Biochemist: The target is large ribosomal subunit protein bL19m from Schistosoma.

Target sequence: MSSAHSKSTSESPGRSSTPGNLDEESVISKRSVVAVRTADKFAPNQSHRFLGICIERFNEGLWTKFTLRNVIEKTAVEIQYELYNPTIQSIEVLLLEKRLDRNLLYLRDAPLDESRFPFDMSRIPYNPSDPVPINDKKVKLLPPPWAFKWYLHGYRGIHDTMYDYLTPQQLSEIQDKINLVDRYDLMKMYR

Starting minibinder: MFPRVNIDSDMSLDEQIREAIRLLRELERREGVPYDYIFISPADPNSGDYDFEPVDREERLRRR

Modelled complex:
């Protein structure tokens, strides 16, 4: 039985216990759909539930923070949580997956529906013995103006519309980063 | 003061979010500047109060 406080079992399904199938970096997975319950004295059952895709996580020990994004009334809403905040009652991972990138900040420049998740979404079961599934979905960004930095930083989860708007130098830099990742994936096949 | 909105904290967080959305739409109409999302973060680790920050397009482009 884990310690009296069950946060480590609910918020990090694989990392506080046996090394294994979950990536050691998969705390409140940067690619998961997560529901967080917090204390809310004016709400029914004195609890608020927010569900969203985790777009960013900062690992800072006791100050570790993560940000969930969803859509409410056609408006994008992001809530940043502090993992060890005592007002958090539970953290539920509804969909555990890896996407192609370390964060999903580019969703701020994508169509709103890419960030929309139903609040009554059912949990998708995941076997902790299995590798975390990889979702290789790519997102088409909205037309400019947006941060060209998504392309320059080698984000893999973005469709190749960059050819319409980037200089040859910018395209070359992005292509070099993409080729490096493909080479790494190929080497993993031959291990 | 930067563009945080003042939300009455004597209501549920769901009600606070809906009020923040209404205020964001008023800001858009009044200022003529599109707002992209609302960023919500804890005001005090132990209080349960939240800061609400409407983020306009230019501020979003500067962030990360």
């Amino acid at each position: 039985m884990s310690s009296a406080h069950s946060k480590s079992t609910s918020e990090s399904p694989g990392r506080s216990s046996t090394p294994g199938n979950l990536d050691e970096e998969s705390v409140i997975s940067k690619r998961s759909v997560v529901a967080v319950r917090t204390a809310d004295k004016f709400a029914p059952n004195q609890s608020h539930r927010f569900l969203g895709i985790c777009i960013e996580r900062f690992n800072e020990g006791l100050w570790t923070k993560f940000t969930l994004r969803n859509v409410i009334e056609k408006t994008a809403v992001e809530i940043q949580y502090e993992l060890y905040n005592p007002t958090i009652q539970s953290i539920e991972v509804l969909l555990l997956e890896k996407r192609l990138d370390r964060n999903l900040l580019y969703l701020r420049d994508a169509p709103l529906d890419e960030s929309r998740f139903p609040f009554d979404m059912s949990r998708i079961p995941y076997n902790p013995s299995d590798p975390v599934p990889i979702n290789d979905k790519k997102v088409k960004l909205l037309p400019p103006p947006w941060a060209f930095k998504w392309y320059l930083h080698g984000y893999r989860g973005i469709h190749d519309t960059m050819y319409d708007y980037l200089t040859p130098q910018q395209l070359s830099e992005i292509q070099d980063k993409i080729n490096l990742v493909d080479r790494y994936d190929l080497m993993k096949m031959y291990r | 003061m930067f563009p945080r909105v003042n939300i009455d904290s004597d209501m549920s967080l769901d009600e606070q979010i809906r009020e923040a959305i209404r205020l964001l739409r008023e800001l858009e109409r009044r200022e003529g500047v599109p707002y992209d999302y609302i960023f919500i973060s804890p005001a005090d680790p132990n209080s349960g109060d939240y800061d609400f920050e409407p983020v306009d397009r230019e501020e979003r482009l500067r962030r990360r």

Structural biologist: Every structure and binding effect here is computed, not measured.

Biochemist: In the first trial, how does D10L/F39Y/R60L affect the favourability of binding?

Structural biologist: It is predicted to stay about level, so the starting design remains the baseline. Loop residue Leu10 lies more closely against target Phe42, and strand residue Tyr39 adds a hydrogen bond to target Gln80. Leu60 loses arginine's salt bridge to target Asp109. These effects may cancel, or each may be small.

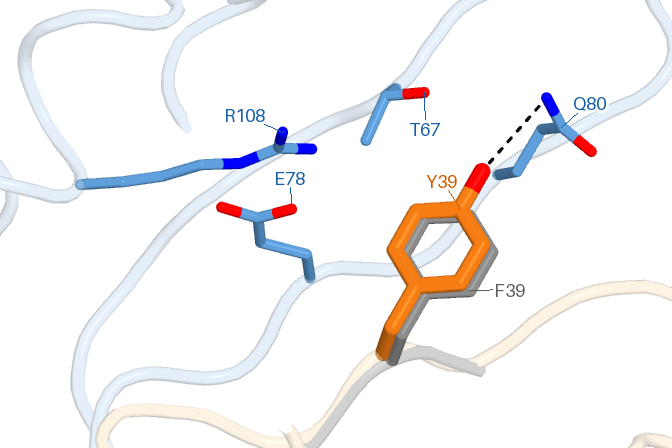
F39Y near target Gln80, with the old side chain gray, the new one orange and target residues blue. Dashes in these pictures mark polar contacts in a single prediction; the discussion ignores those that don't recur across predictions.

Biochemist: Which binds more tightly, P42L/R57V/R60Y or the baseline?

Structural biologist: The baseline, by prediction. In the binder's second helix, Val57 gains contact with target Trp146 and Ala147, but Tyr60 gives up the salt bridge. On the first strand, Leu42 only grazes target Glu82, where proline sat snugly.

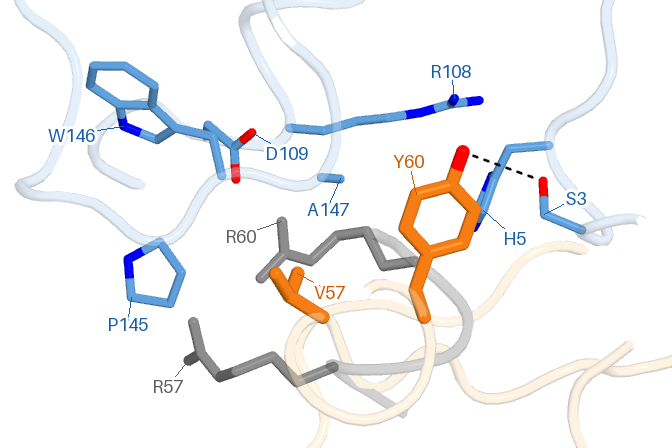
R57V/R60Y near target Asp109, Trp146 and Ala147.

Biochemist: How does R18F/I38M/R60A compare in affinity?

Structural biologist: It is predicted to outperform the baseline, and replaces it. In the first helix, Phe18 trades a salt bridge with target Glu73 for contact with Ile72 and Glu73, and binder Ile21 now reaches Glu73 too. Met38 loses contact with target Thr75 but keeps its backbone bonds to Ala76 and Glu78. Ala60 has no lasting contact, so arginine's bridge there seems dispensable.

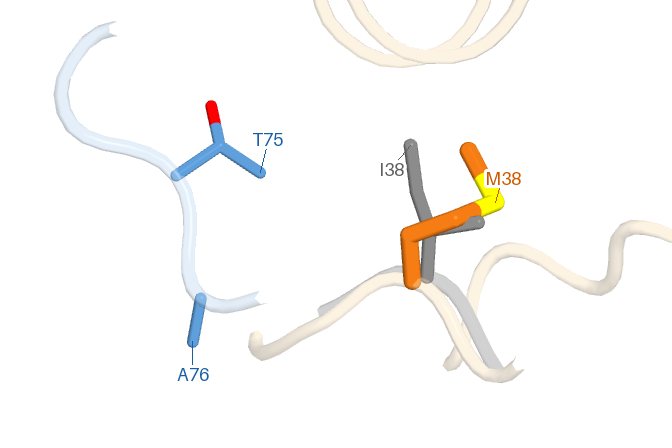
I38M beside target Thr75 and Ala76.

Biochemist: Does D14N/I17A/R57I help, hurt or do neither?

Structural biologist: It hurts the prediction badly, leaving no reliable binding position. In the baseline, binder Asp14 hydrogen-bonds to target His48, Ile17 brushes His48, Ile72 and Ile79, and Arg57 rests against Trp146. What their replacements touch is unknown.

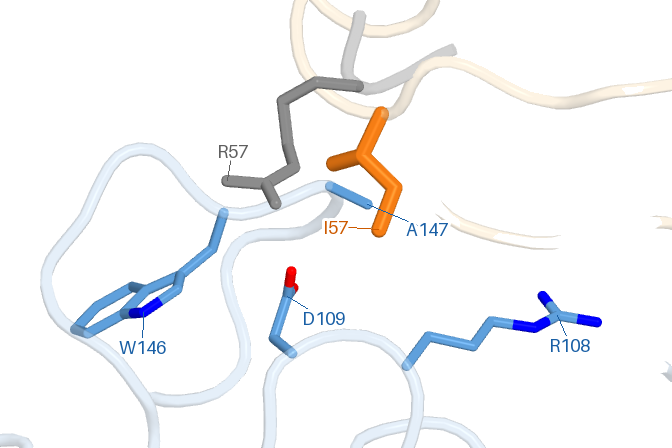
R57I near target Trp146 and Ala147.

Biochemist: How would binding shift with I21W/P42R/R64W?

Structural biologist: It is expected to weaken sharply, and the binder cannot be placed with confidence. Tryptophan may be too bulky where Ile21 meets target Ile72, Glu73 and Thr75. The changes also remove Pro42 from target Glu82, along with terminal Arg64, which bridges to target Asp109 and bonds to Trp146's backbone.

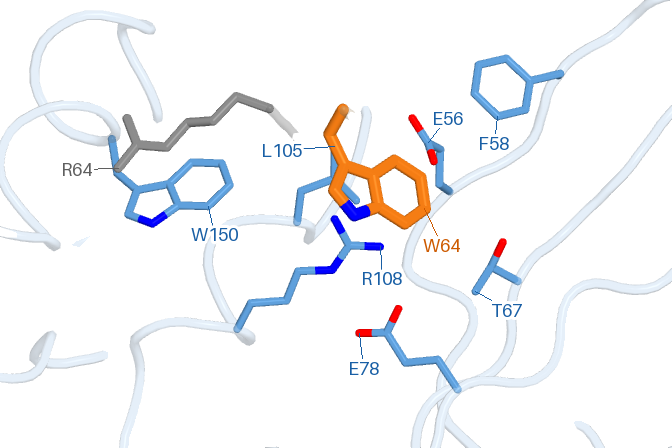
R64W laid onto the earlier design's pose, near target Arg108 and Trp150.

Biochemist: Would D14E/I17A/R57L hurt how the binder sticks?

Structural biologist: Yes, severely in the prediction, with no dependable arrangement. This trial and the earlier one with I17A both shrink a hydrophobic side chain that may support the first helix. Both also alter binder Asp14 and Arg57, so the cause stays open.

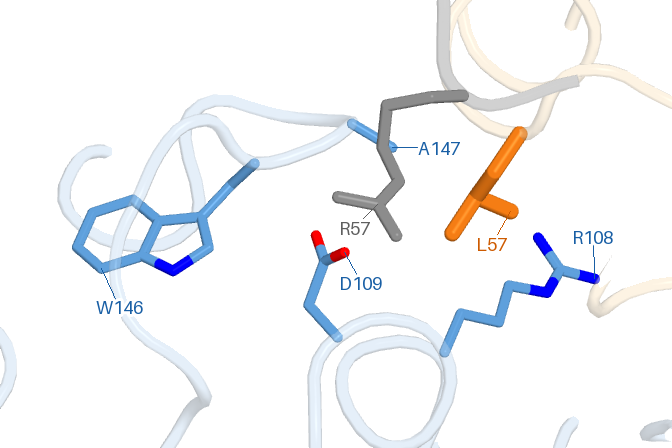
R57L near target Trp146 and Ala147.

Biochemist: What does D10V/I21Y/R25W do to the favourability of binding?

Structural biologist: The computed value drops steeply, and the docking is uncertain. An aromatic ring again replaces binder Ile21, hinting at limited room. However, Arg25, which bonds to target Glu73's backbone, is also gone, as is Asp10, which skims target Phe42.

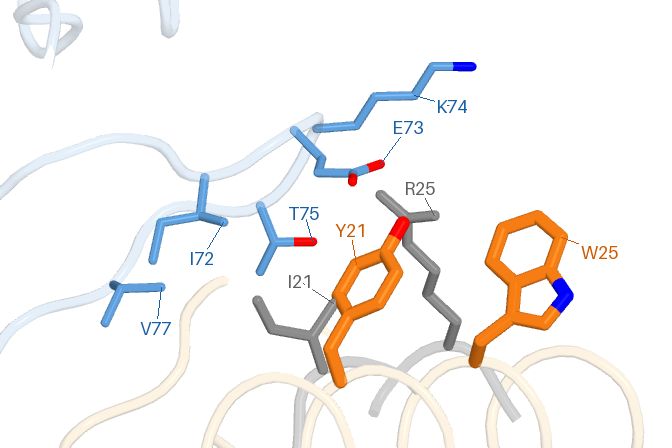
I21Y/R25W near target Ile72, Glu73 and Thr75.

Biochemist: Between L13Q/P42V/P45L and the baseline, which holds tighter?

Structural biologist: The baseline is predicted to, by far. Yet Gln13, in the first helix, adds hydrogen bonds to target Thr38, Ala39 and His48, and Leu45 meets target Asn85. Val42 loses contact with target Glu82. Burying a polar group can cost more than its bonds repay, and removing prolines may loosen the binder.

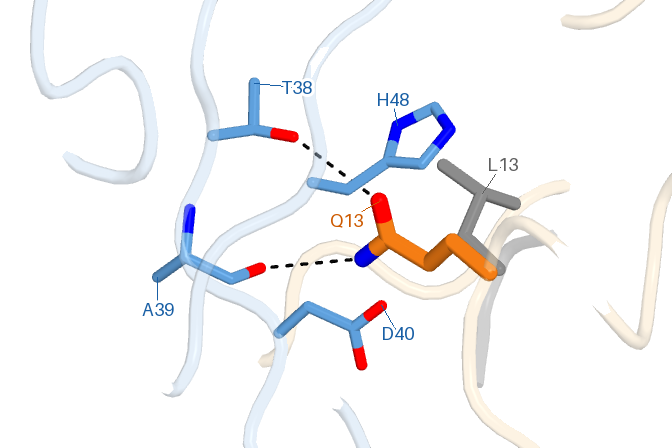
L13Q among target Thr38, Ala39, Asp40 and His48.

Biochemist: Where does L13F/D14S/R63K stand in affinity?

Structural biologist: Its predicted affinity closely matches the baseline, which stays. Phe13 keeps the backbone bond to target Asp40 and contact with His48, and also reaches Ile79. Ser14 still hydrogen-bonds to target His48, suggesting that a negative charge is optional here. Lys63 loses only a glancing contact with target Arg108.

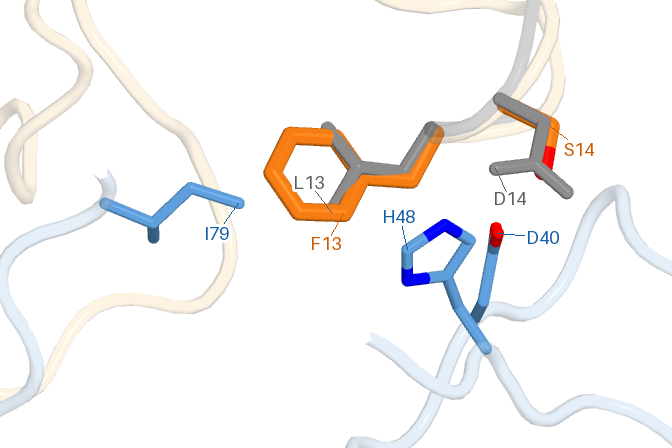
L13F/D14S near target Asp40, His48 and Ile79.

Biochemist: How would you rate F18V/I40V/Y50I?

Structural biologist: As very harmful to predicted binding. Val18 no longer reaches target Ile72, and binder Ile21 loses Glu73. Val40 keeps its backbone bonds to target Glu78 and Gln80, while second-strand Ile50 loses light contacts with target Thr38 and Tyr81. Smaller side chains may leave gaps.

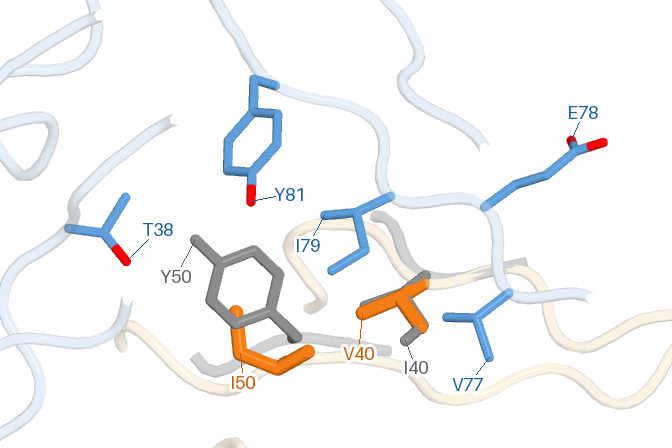
I40V/Y50I near target Thr38, Ile79 and Tyr81.

Biochemist: Which way would S12H/R25A/E58L move binding?

Structural biologist: Toward much weaker, the prediction says. His12 meets target Phe42 and Ala43 as serine did, and binder position 58 has no stable contact either way. Ala25 cannot make arginine's bond to target Glu73's backbone, and binder Ile21 loses Glu73 too, possibly loosening that helix's hold.

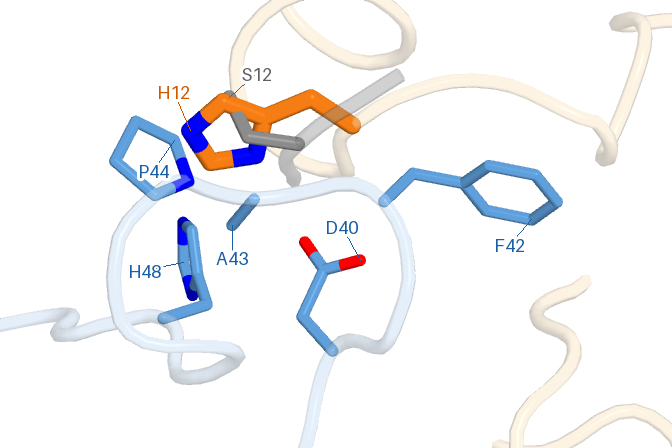
S12H beside target Phe42 and Ala43.

Biochemist: Would D10M/I40L/R64Y weaken the binder's grip?

Structural biologist: Yes, a large loss is predicted. Met10 sits closer against target Phe42, and Leu40 preserves the strand pairing. Tyr64, however, loses arginine's links to target Asp109, Trp146, Lys149 and Trp150, making it a plausible cause.

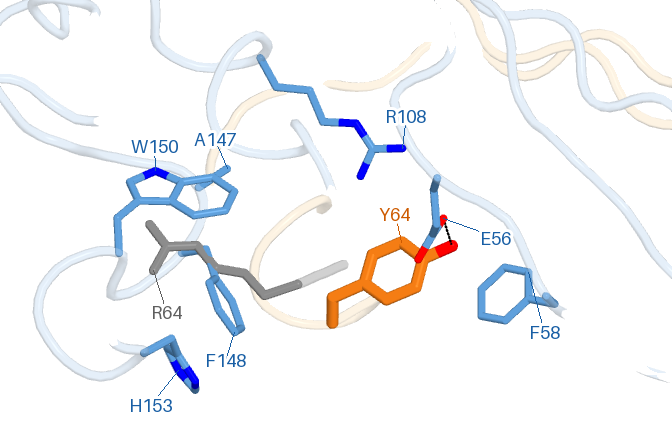
R64Y near target Trp150 and His153.

Biochemist: How does binding respond to I17L/G48I/E58R?

Structural biologist: It becomes less favourable in the prediction, although Leu17 settles against target Ile72 and Val77, loop residue Ile48 against Thr87, and Arg58 against Pro145. Binder Ile21 loses target Glu73, but the contacts do not really explain the decline.

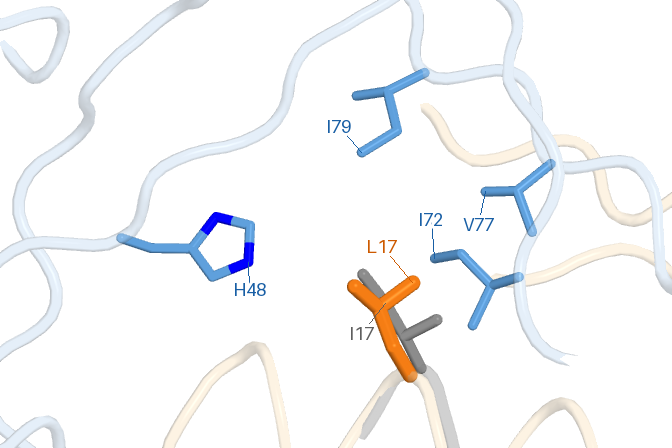
I17L among target His48, Ile72, Val77 and Ile79.

Biochemist: Is D10P/M38F/R63N or the baseline the tighter binder?

Structural biologist: The baseline, by a wide predicted margin. Phe38 keeps the strand pairing and adds contact with target Thr75, Pro10 still skims target Phe42, and Asn63 loses a faint contact with target Arg108. Nothing there accounts for so large a drop.

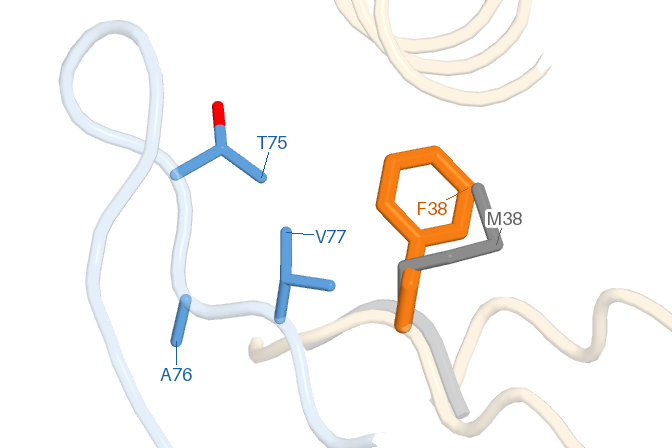
M38F beside target Thr75, Ala76 and Val77.

Biochemist: How does the affinity of F18R/L24M/D36E compare?

Structural biologist: It is predicted to be higher, making this the new baseline. Arg18 restores the salt bridge to target Glu73, giving up Ile72, while binder Ile21 loses Glu73. Met24 only brushes target Thr75, and Glu36 remains near the like-charged target Asp109. Since Phe18 also arrived in an improved design, neither residue is clearly superior.

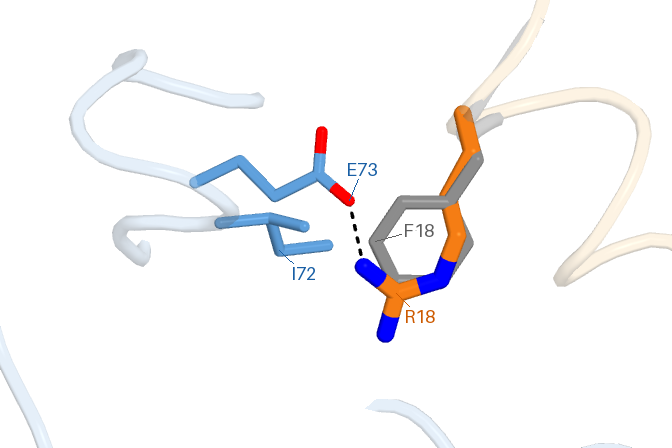
F18R beside target Ile72 and Glu73.

Biochemist: Is L13V/Y37S/N46R helpful, harmful or neutral?

Structural biologist: Strongly harmful, as modelled. Val13 keeps leucine's contacts, but strand residue Ser37 loses tyrosine's contact with target Glu78 and hydrogen bond to Arg108. Loop residue Arg46 leaves target Glu82, Asn85 and Pro86. Binder Arg57 takes over Arg64's bridge to target Asp109, apparently without making up the loss.

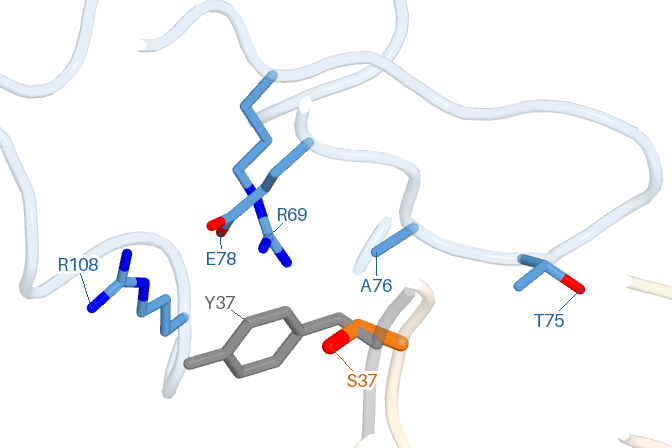
Y37S near target Ala76, Glu78 and Arg108.

Biochemist: What shift would N46L/S47A/L61Y bring?

Structural biologist: Binding is expected to weaken. Leu46 and Ala47 lose the loop's backbone bonds to target Glu82 and Asn85, perhaps because the polar side chains helped shape it. Tyr61 moves from target Lys149 to Ala147 and Phe148, and binder Arg64 loses its salt bridge.

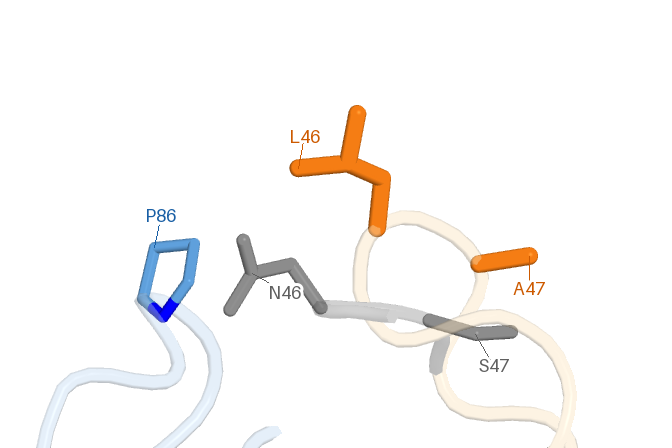
N46L/S47A near target Pro86, with the old binder laid onto the new pose.

Biochemist: Would I40V/L61F/R64K hurt binding?

Structural biologist: Yes, it is predicted to. Val40 keeps the strand pairing, and Phe61 extends to target Trp150 and His153. Lys64 bonds to target His153 in place of Asp109 and Trp146, so positive charge alone does not preserve arginine's contacts. Binder Asn46 also loses its bond to target Glu82.

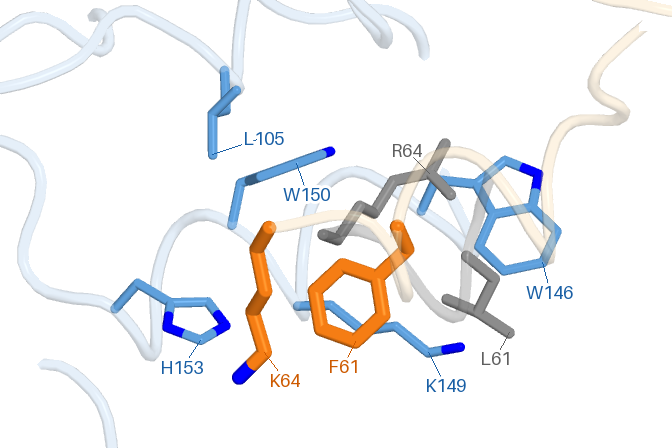
R64K/L61F near target Trp146, Trp150 and His153, with the old binder laid onto the new pose.

Biochemist: Which design is best overall?

Structural biologist: The one carrying L24M/D36E/I38M/R60A, with Arg18 restored. It has a confident modelled interface and is predicted to bind far better than the start. No trial isolates a single change, so the credit is shared.

Final sequence: MFPRVNIDSDMSLDEQIREAIRLMRELERREGVPYEYMFISPADPNSGDYDFEPVDREEALRRR

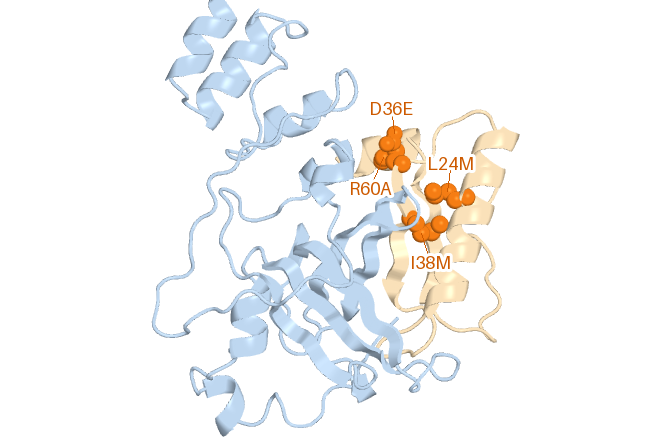
The final complex, with the target pale blue, the binder pale orange and side chains differing from the start as orange spheres.

Biochemist: What does this target want from a binder?

Structural biologist: The predictions favor a strand whose Met38 and Ile40 pair through their backbones with target Ala76, Glu78 and Gln80. Flanking them, aromatic Tyr37 bonds to target Arg108 and compact Pro42 meets Glu82, while polar Asn46 and Ser47 hold a loop by target Asn85.

In the first helix, they favor leucine or phenylalanine at 13 and a small hydrogen-bonding residue at 14, both against target His48. Isoleucine suits 17 and 21, near target Ile72, while arginine or phenylalanine at 18 and arginine at 25 engage the stretch from target Glu73 to Thr75. At the binder's tail, Leu61 meets target Lys149, and Arg64 links Asp109 with Trp146. Position 60 needs no charge.

Variants that put aromatics at binder position 21, shrink Ile17 or Tyr37, or replace Arg25, Ile40, Pro42, Asn46 or Arg64 all fare worse in the predictions, though always alongside other changes. Extra contacts alone do not reliably improve predicted binding.